# Redesigning a nanobody against archaeal prefoldin subunit beta

The starting design is a 124-residue nanobody that rests against the helices and N-terminal tail of an archaeal prefoldin subunit beta. Every structure and outcome here is computed from models of the complex, not measured.

Target sequence: MTINLDGLSEAQKNKILNLQNLQQSYDIINAQKNQTESLLRETEFVIEELEKINPDDTVYKSIGGILIKSEKNKLLDEKKSLKVTLEMRKKTLDQKKTRLENQVKTLSNSIQTDLQNKTG

Starting nanobody: QVQLQESGGGLVQPGGSLRLSCAASGFSFSVYAMSWVRQAPEKGLEWVSTISPFGDTTYYKDSVKGRFTVSRDNAKNTLYLQMNSLKPEDAAQYYCARVGFSNRGGLKIVFGLRGQGTQVTVSS

Folding the sequences together gives this model.
């Protein structure tokens, strides 16, 4: 089933194409947010486990699938720094997500008004 | 993988009620307008209702206004159709559809992404 939109102006057709672009951007931002949240949960778990061990315990860092000996306090500092970075990234992605949601809402309502005026 | 799955159909008597559900996955449900369309035997697809992406505006075919209510729960990625005061002419396979646009051969509204449907039968 399709509904023909040949009666719309070029400006109205551009609104529809812009809506598709906004929807695609939202999918990308949402995927990036999900990835960031997953990394953040992993980082938080590693910090929690590192805090449980003794400073003298042997720890390893994985680099490209190879385990390199490291030190608890060095890894803990690195992971805490990563956590701050991921939290900032999550906040930025949340703000972009909200902005895109508002743009989709506004543009969708405008398009729907145009379509009702053309089809009655 | 984008999927839509309808449920909640059944057999009712004239004047009865049904609530249809549509579970959506594989896309950002909240930013797409969603529609219910239906198909009776040996008839084409007929538009029934549309709801805006965030649910603030609803639209209905004239013959169902006041009897049907479309809604959505974006937290659950689910679209609903509450059907009251059902009539024999409402009997059809009901489909949940994501509203799309195609520019192939001119700009069009398309309902190509839809589920398998759920059957609504109205008989005394």
């Amino acid at each position: 089933m399709t509904i023909n939109l040949d009666g719309l102006s070029e400006a109205q057709k551009n609104k529809i194409l812009n809506l598709q672009n906004l929807q695609q951007s939202y999918d990308i931002i949402n995927a990036q947010k999900n990835q960031t949240e997953s990394l953040l949960r992993e980082t938080e778990f590693v910090i929690e486990e590192l805090e449980k061990i003794n400073p003298d315990d042997t720890v390893y860092k994985s680099i490209g699938g190879i385990l390199i000996k490291s030190e608890k306090n060095k890894l803990l500092d690195e992971k805490k720094s990563l956590k701050v970075t991921l939290e900032m990234r999550k906040k930025t992605l949340d703000q972009k997500k909200t902005r895109l949601e508002n743009q989709v809402k506004t543009l969708s309502n405008s398009i729907q008004t145009d379509l009702q005026n053309k089809t009655g | 993988q984008v999927q839509l799955q309808e449920s909640g159909g059944g057999l009712v008597q004239p004047g009865g009620s049904l609530r249809l559900s549509c579970a959506a996955s594989g896309f950002s449900f909240s930013v797409y307008a969603m529609s219910w369309v239906r198909q009776a035997p040996e008839k084409g697809l007929e538009w029934v209702s549309t709801i805006s992406p965030f649910g603030d505006t609803t639209y209905y075919k004239d013959s169902v206004k006041g009897r049907f209510t479309v809604s959505r729960d974006n937290a659950k990625n689910t679209l609903y159709l509450q059907m009251n005061s059902l009539k024999p002419e409402d009997a059809a396979q009901y489909y949940c559809a994501r509203v799309g646009f195609s520019n192939r051969g001119g700009l069009k509204i398309v309902f190509g992404l839809r589920g398998q449907g759920t059957q609504v039968t109205v008989s005394s």

Numbering runs sequentially along each chain, without an antibody scheme, and all mutations are in the nanobody.

All three binding loops take part. In CDR1, S28, V31 and Y32 meet a helical patch formed by target Q23, Y26 and D27. In CDR2, P53, F54, D56 and Y59 lie along the target's helix from E101 to Q116. CDR3 brings hydrophobic F101, L107, I109 and F111 against the tail and adjoining helix, while framework residues L45 and W47 touch target M1. Each new design is built from the best design so far and compared with it.

1. What happens with S30T, L107K and I109M? The design ranks worse than the start. S30 only grazes target Y26, but L107 and I109 pack around target L5 and pair their backbones with the tail. Lysine may suit that greasy patch poorly, though the variant has no reliable pose to confirm it.

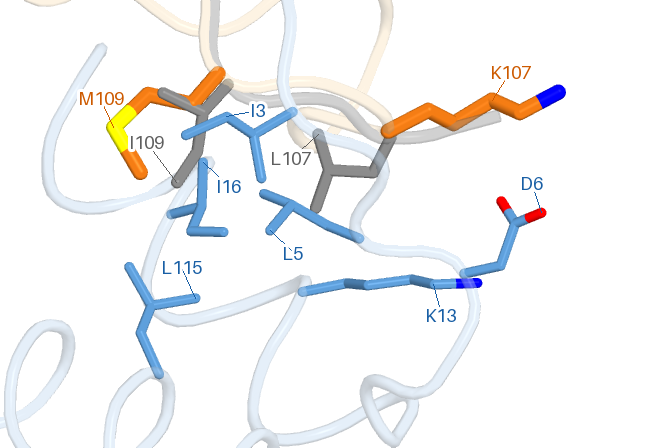
L107K and I109M near target I3, L5 and I16, with old side chains in gray, new ones in orange and target residues in blue. These views use one predicted model apiece and draw its polar contacts as dashes; only those that persist from model to model count as bonds in the text.

2. How do D56N, L107I, K108V and F111Y fare? They score far below the start. Asparagine removes the charge that D56 pairs with target K105, while the other mutations reshape residues lying on the tail. Where the new side chains settle is uncertain, and no single mutation can be blamed.

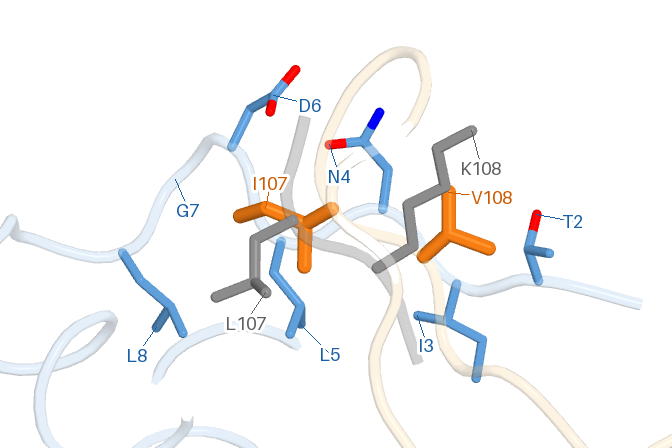
L107I and K108V beside target T2, I3 and L5, overlaid on the starting pose.

3. What about Y32N, D56S and F111R? This design is predicted to bind much more weakly, and its placement is unclear. It gives up the rings that meet target Q23, M1 and I3, along with the acid facing target K105. Putting a charged arginine beside the tail's hydrophobic residues is one plausible cost.

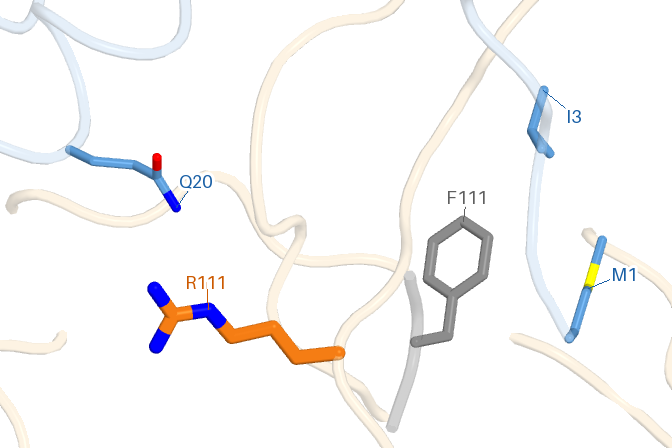
F111R near target M1, I3 and Q20, overlaid on the starting pose.

4. Do V31I, F54I, G106R and F111Y help? Together they bring a large predicted loss. F54 originally spreads its ring across target E101, V104 and K105, which isoleucine may cover less well. Replacing G106, at the edge of target D6, could also restrict the CDR3 backbone. No dependable pose distinguishes these possibilities.

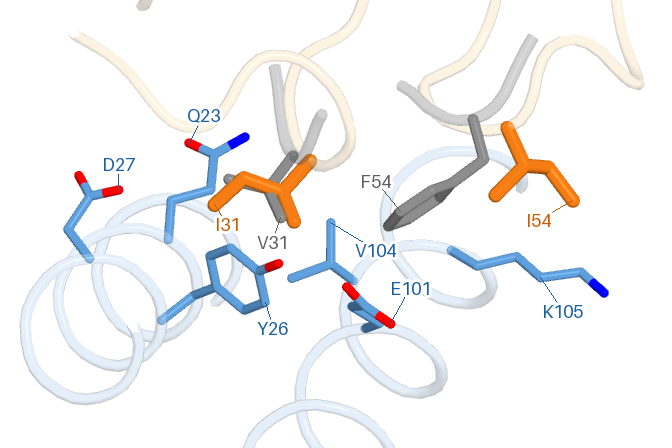
V31I and F54I with target Q23, Y26, V104 and K105.

5. Where do S28M, V31E, Y59E and V110S lead? The design ranks far worse. Methionine lacks the hydroxyl that S28 offers target D27, and glutamate brings charge to where V31 packs against target Y26 and V104. Either could hurt, as could changing the partners of target Q112 and T2, but the new contacts are unresolved.

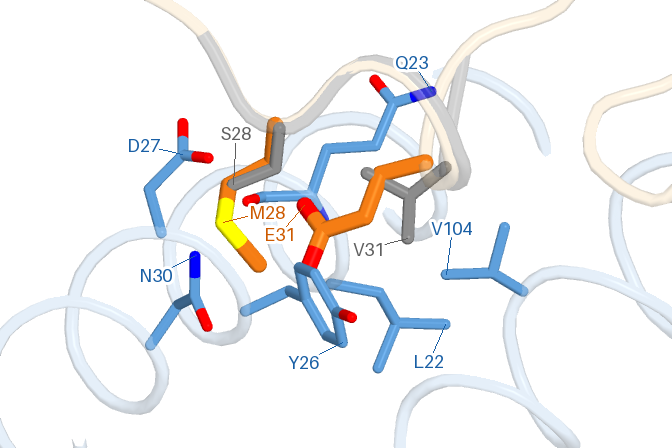
V31E and S28M overlaid on the starting pose near target Y26, D27 and V104.

6. What is the effect of S28N, V31M and F101T? It is computed to be strongly unfavorable. S28 and V31 both lean on target Y26 in the start, and F101 lies against target L5, I16 and Q20. Threonine probably leaves much of that last surface uncovered, although the variant cannot be placed with confidence.

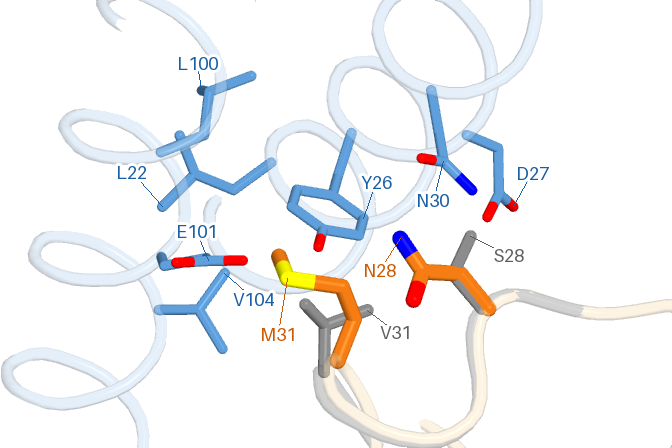
V31M and S28N near target Y26, D27 and N30, superimposed on the starting pose.

7. How does the hydrophobic set V31A, F54M and F101L do? It scores far below the start. Alanine shortens the side chain facing target Y26, and the rings against target K105 and I16 both disappear. With no trustworthy pose, we can only infer that shape matters as well as greasiness somewhere among these sites.

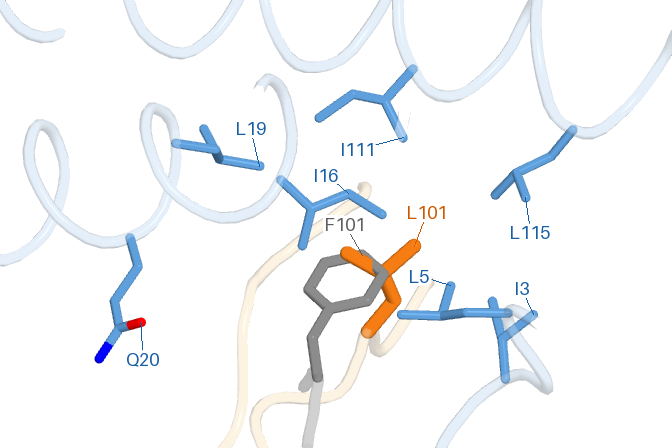
F101L among target L5, I16, L19 and Q20.

8. What comes of S30D, Y32R, F101V and L107Y? The result is a large predicted loss, with no settled binding position. CDR1 acquires charges near target Q23 and Y26. F101 and L107 share target L5 and I16, so shrinking one while enlarging the other may spoil their joint fit.

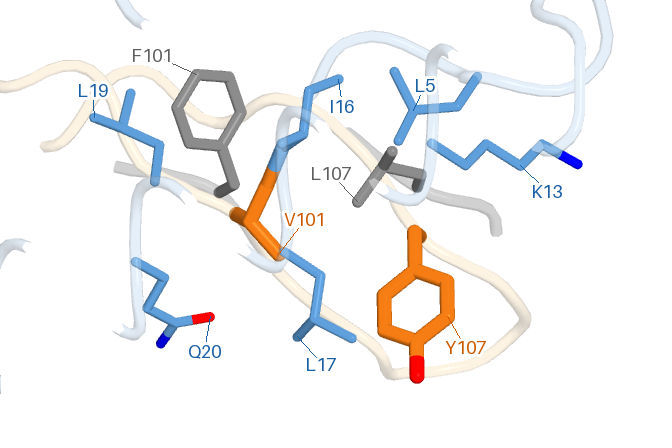
L107Y and F101V with target L5, K13, I16 and Q20.

9. Can S52H, P53S, F54K and V110A improve the design? They rank far worse. P53 and F54 originally cover target V104, and V110 touches target T2, while S52 has no regular partner. A lysine at 54 might be repelled by target K105, but the modelled complex is too uncertain to show this.

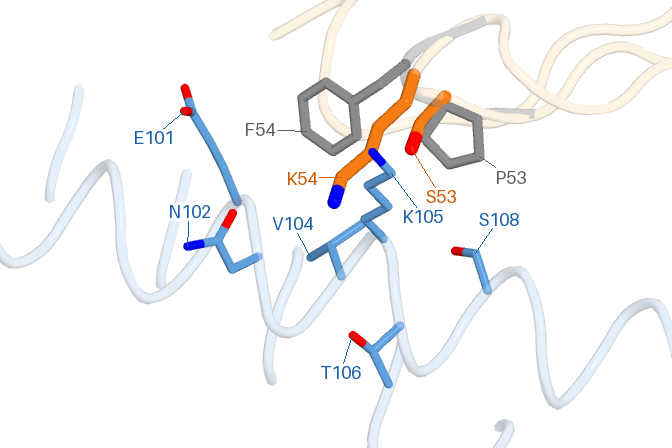
F54K and P53S overlaid on the starting pose beside target V104, K105 and S108.

10. What do S28F, Y32Q and L107W do? The design is predicted to bind much more weakly. It removes the hydroxyl facing target D27 and the ring against target Q23. Tryptophan may also be too bulky for leucine's place among target L5, K13 and I16, though its actual position is unclear.

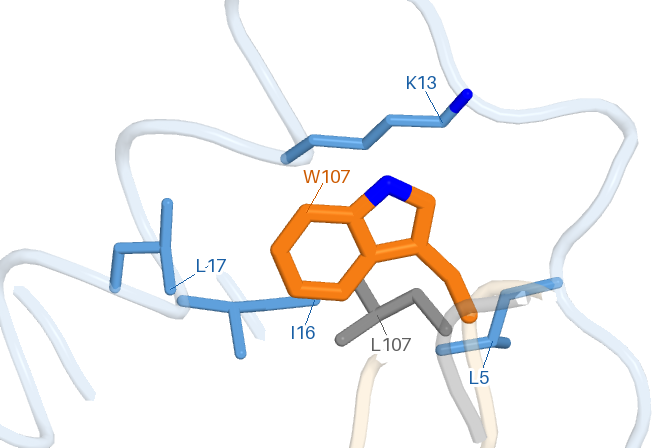
L107W with target L5, K13, I16 and L17.

11. How about S28Y, S52D, L107V and V110L? They score far below the start and yield no convincing pose. Tyrosine is much larger than the serine that bonds to target D27, while valine has less reach than the leucine touching target I16. Either size mismatch could contribute.

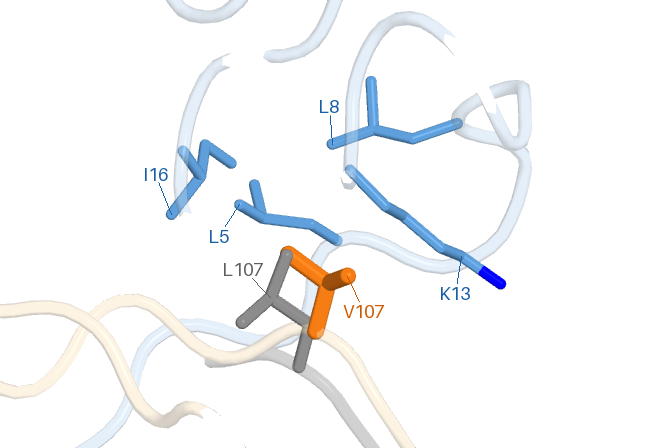
L107V near target L5, L8, K13 and I16.

12. What follows from S30T, F54L, L107V and K108I? The combination is computed to be strongly unfavorable. It removes the ring over target K105 and puts two beta-branched residues beside the tail, where L107 bonds to the backbone of target L5. Poorer packing is a reasonable guess, since the new geometry is unresolved.

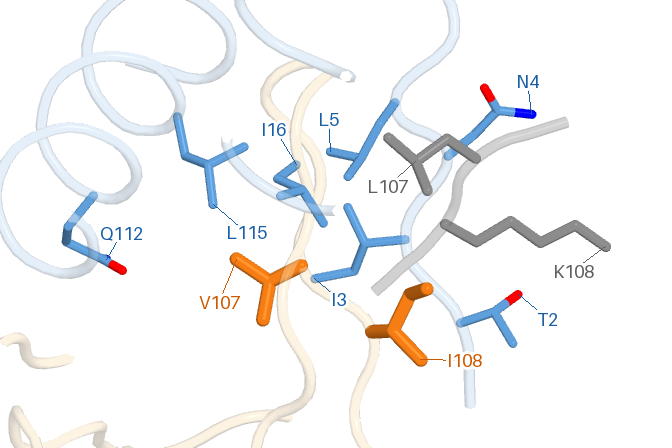
L107V and K108I by target T2, I3 and L5, superimposed on the starting pose.

13. Do S30G, V31M and S102A make a difference? They give a predicted loss. S30 and S102 have little or no contact to lose, whereas V31 sits against target Y26 and V104. Methionine may fit there less neatly, or glycine may loosen the loop, but no reliable structure settles the matter.

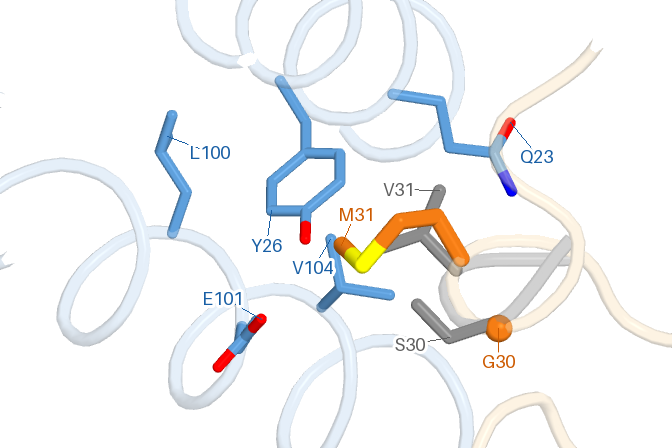
V31M and S30G with target Q23, Y26, E101 and V104.

14. How do S28R, Y59F and I109T compare? They rank far worse than the start. The side chains facing target D27 and Q112 lose their hydroxyls, and the one against target I3 and L5 gains one. A smaller, more polar residue may suit the tail poorly, although the new contacts cannot be established.

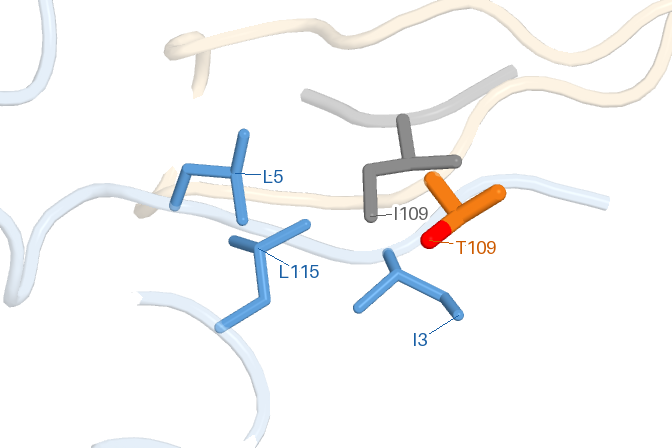
I109T overlaid on the starting pose near target I3, L5 and L115.

15. What happens with S30H, V31I and N103R? The design is predicted to bind more tightly and becomes the best design so far, so all three mutations carry forward. Where serine only brushed target Y26, H30 packs against it and hydrogen-bonds to both it and target E101. I31 keeps the backbone hydrogen bond to target Q23 and the contact with Y26, while trading packing on target V104 for packing on Q23. R103 reaches target L17, where asparagine had no lasting partner. The gain plausibly comes from longer side chains extending the interface, though their separate shares are unknown.

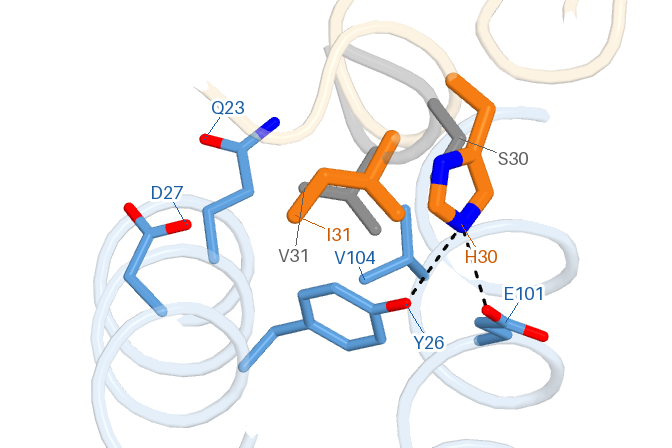
V31I and S30H with target Q23, Y26, E101 and V104.

16. What do H30I, F54W, F101D and I109F do to this new base? They bring a large predicted loss, and the pose becomes uncertain. Isoleucine cannot reproduce the hydrogen bonds from H30 to target Y26 and E101, and aspartate puts a charge where F101 meets hydrophobic target L5 and I16. The larger side chains at 54 and 109 may add crowding.

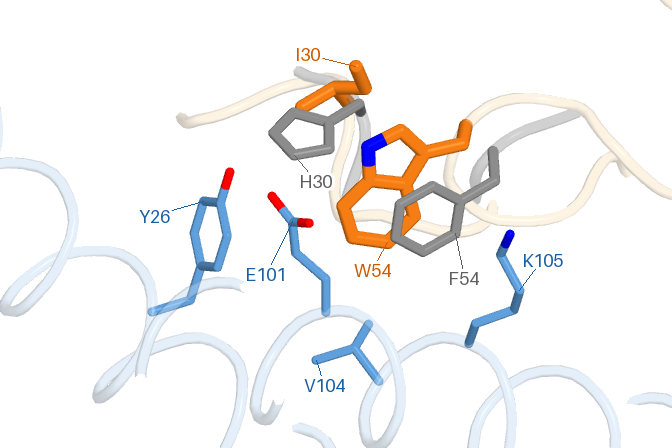
F54W and H30I near target Y26, E101, V104 and K105.

17. Where do P53L, F54Y, F101Y and S102I leave the design? It ranks about the same as the best design so far, and the set is not kept. L53 still touches target S108. Y54 retains target K105 but drops the packing on E101 and V104, while Y101 keeps target L5, I16 and the backbone bond to Q20. I102 finds no consistent partner. Elsewhere, R103 gains a salt bridge to target E10, as Y59 and V110 lose their packing on target Q112 and T2. These shifts may roughly cancel.

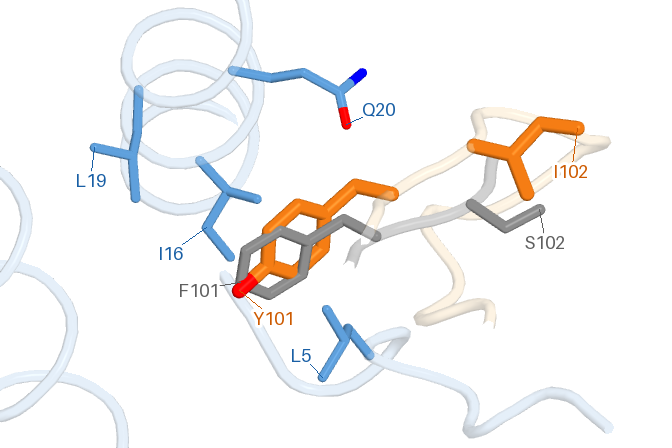
F101Y and S102I with target L5, I16, L19 and Q20.

18. How do F54Y, D56S, S102I and V110T fare? They score far above the best design so far, and all four are kept. Y54 stays against target K105 and hydrogen-bonds to target E101, in place of phenylalanine's packing on E101 and V104. S56 exchanges the salt bridge with target K105 for a hydrogen bond to target Q112. T110 gives up the contact with target T2, and position 102 still has no regular partner, so contacts explain no benefit from either.

CDR1 adjusts too: S28 gains a backbone hydrogen bond to target D27, I31 reaches target V104, and Y32 bonds to the backbone of target Q23. The H30 hydrogen bond to target Y26 is lost, as is packing by L45 on target M1 and by Y59 on target Q112. Better polar pairing along the helices may explain the gain. Since F54Y and S102I also appear in a neutral design, and D56S in a much poorer one, the credit belongs to the combination.

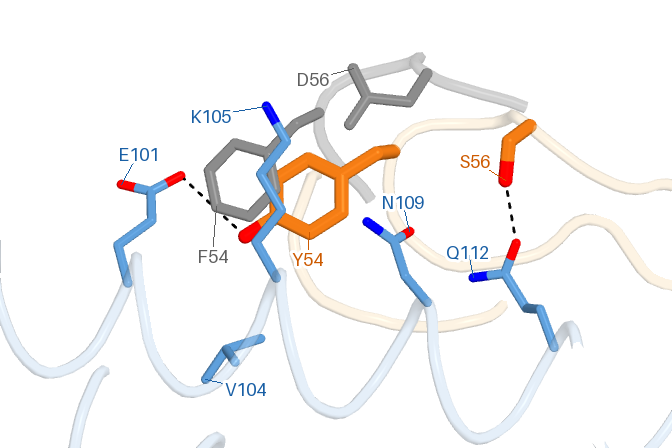
F54Y and D56S beside target E101, K105 and Q112.

Design 18 is the best overall, ranking far better than the start with a confidently predicted interface. It carries S30H, V31I, F54Y, D56S, S102I, N103R and V110T.

Final nanobody: QVQLQESGGGLVQPGGSLRLSCAASGFSFHIYAMSWVRQAPEKGLEWVSTISPYGSTTYYKDSVKGRFTVSRDNAKNTLYLQMNSLKPEDAAQYYCARVGFIRRGGLKITFGLRGQGTQVTVSS

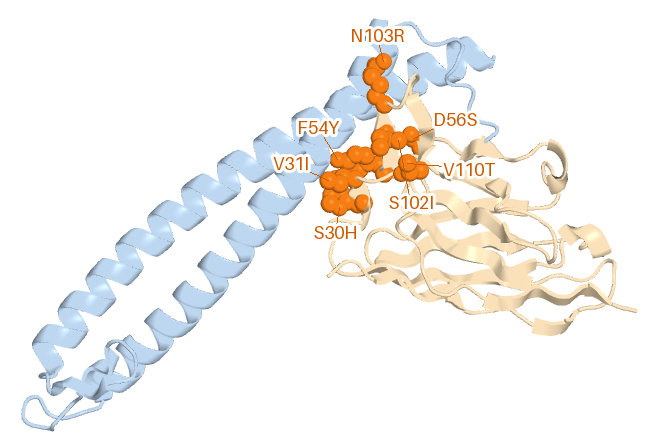
The final complex, with the target in pale blue, the nanobody in pale orange and side chains that differ from the start as orange spheres.

So what does this target want from a binder? Around target M1, L5 and I16, the predictions favor hydrophobic cover from W47, F101, L107 and I109. Position 101 appears to need an aromatic ring: tyrosine is tolerated in one combination, while designs with threonine, leucine, valine or aspartate rank far worse. Nearby, R103 supplies a long, positive side chain that, in the final model, forms a salt bridge with target E10 and a hydrogen bond with target N14.

Around target Q23, Y26 and D27, the models favor a small hydroxyl side chain at 28, histidine at 30, a branched hydrophobic residue at 31 and tyrosine at 32. Along the C-terminal helix, they favor a ring at 54 that covers target K105, with Y54 and H30 both bonding to target E101. The small polar residues S52, S56 and T57 gather around target Q112, and the original salt bridge to target K105 is dispensable in that setting.

The predictions argue against putting charge on the hydrophobic contacts or removing the rings at 32, 54 and 101. Every design that changes S28, L107, I109 or F111 also ranks worse. Those mutations always come in groups, so the evidence against each is indirect, but the favored pattern is to preserve the hydrophobic grip on the tail and add well-matched polar contacts along the helices.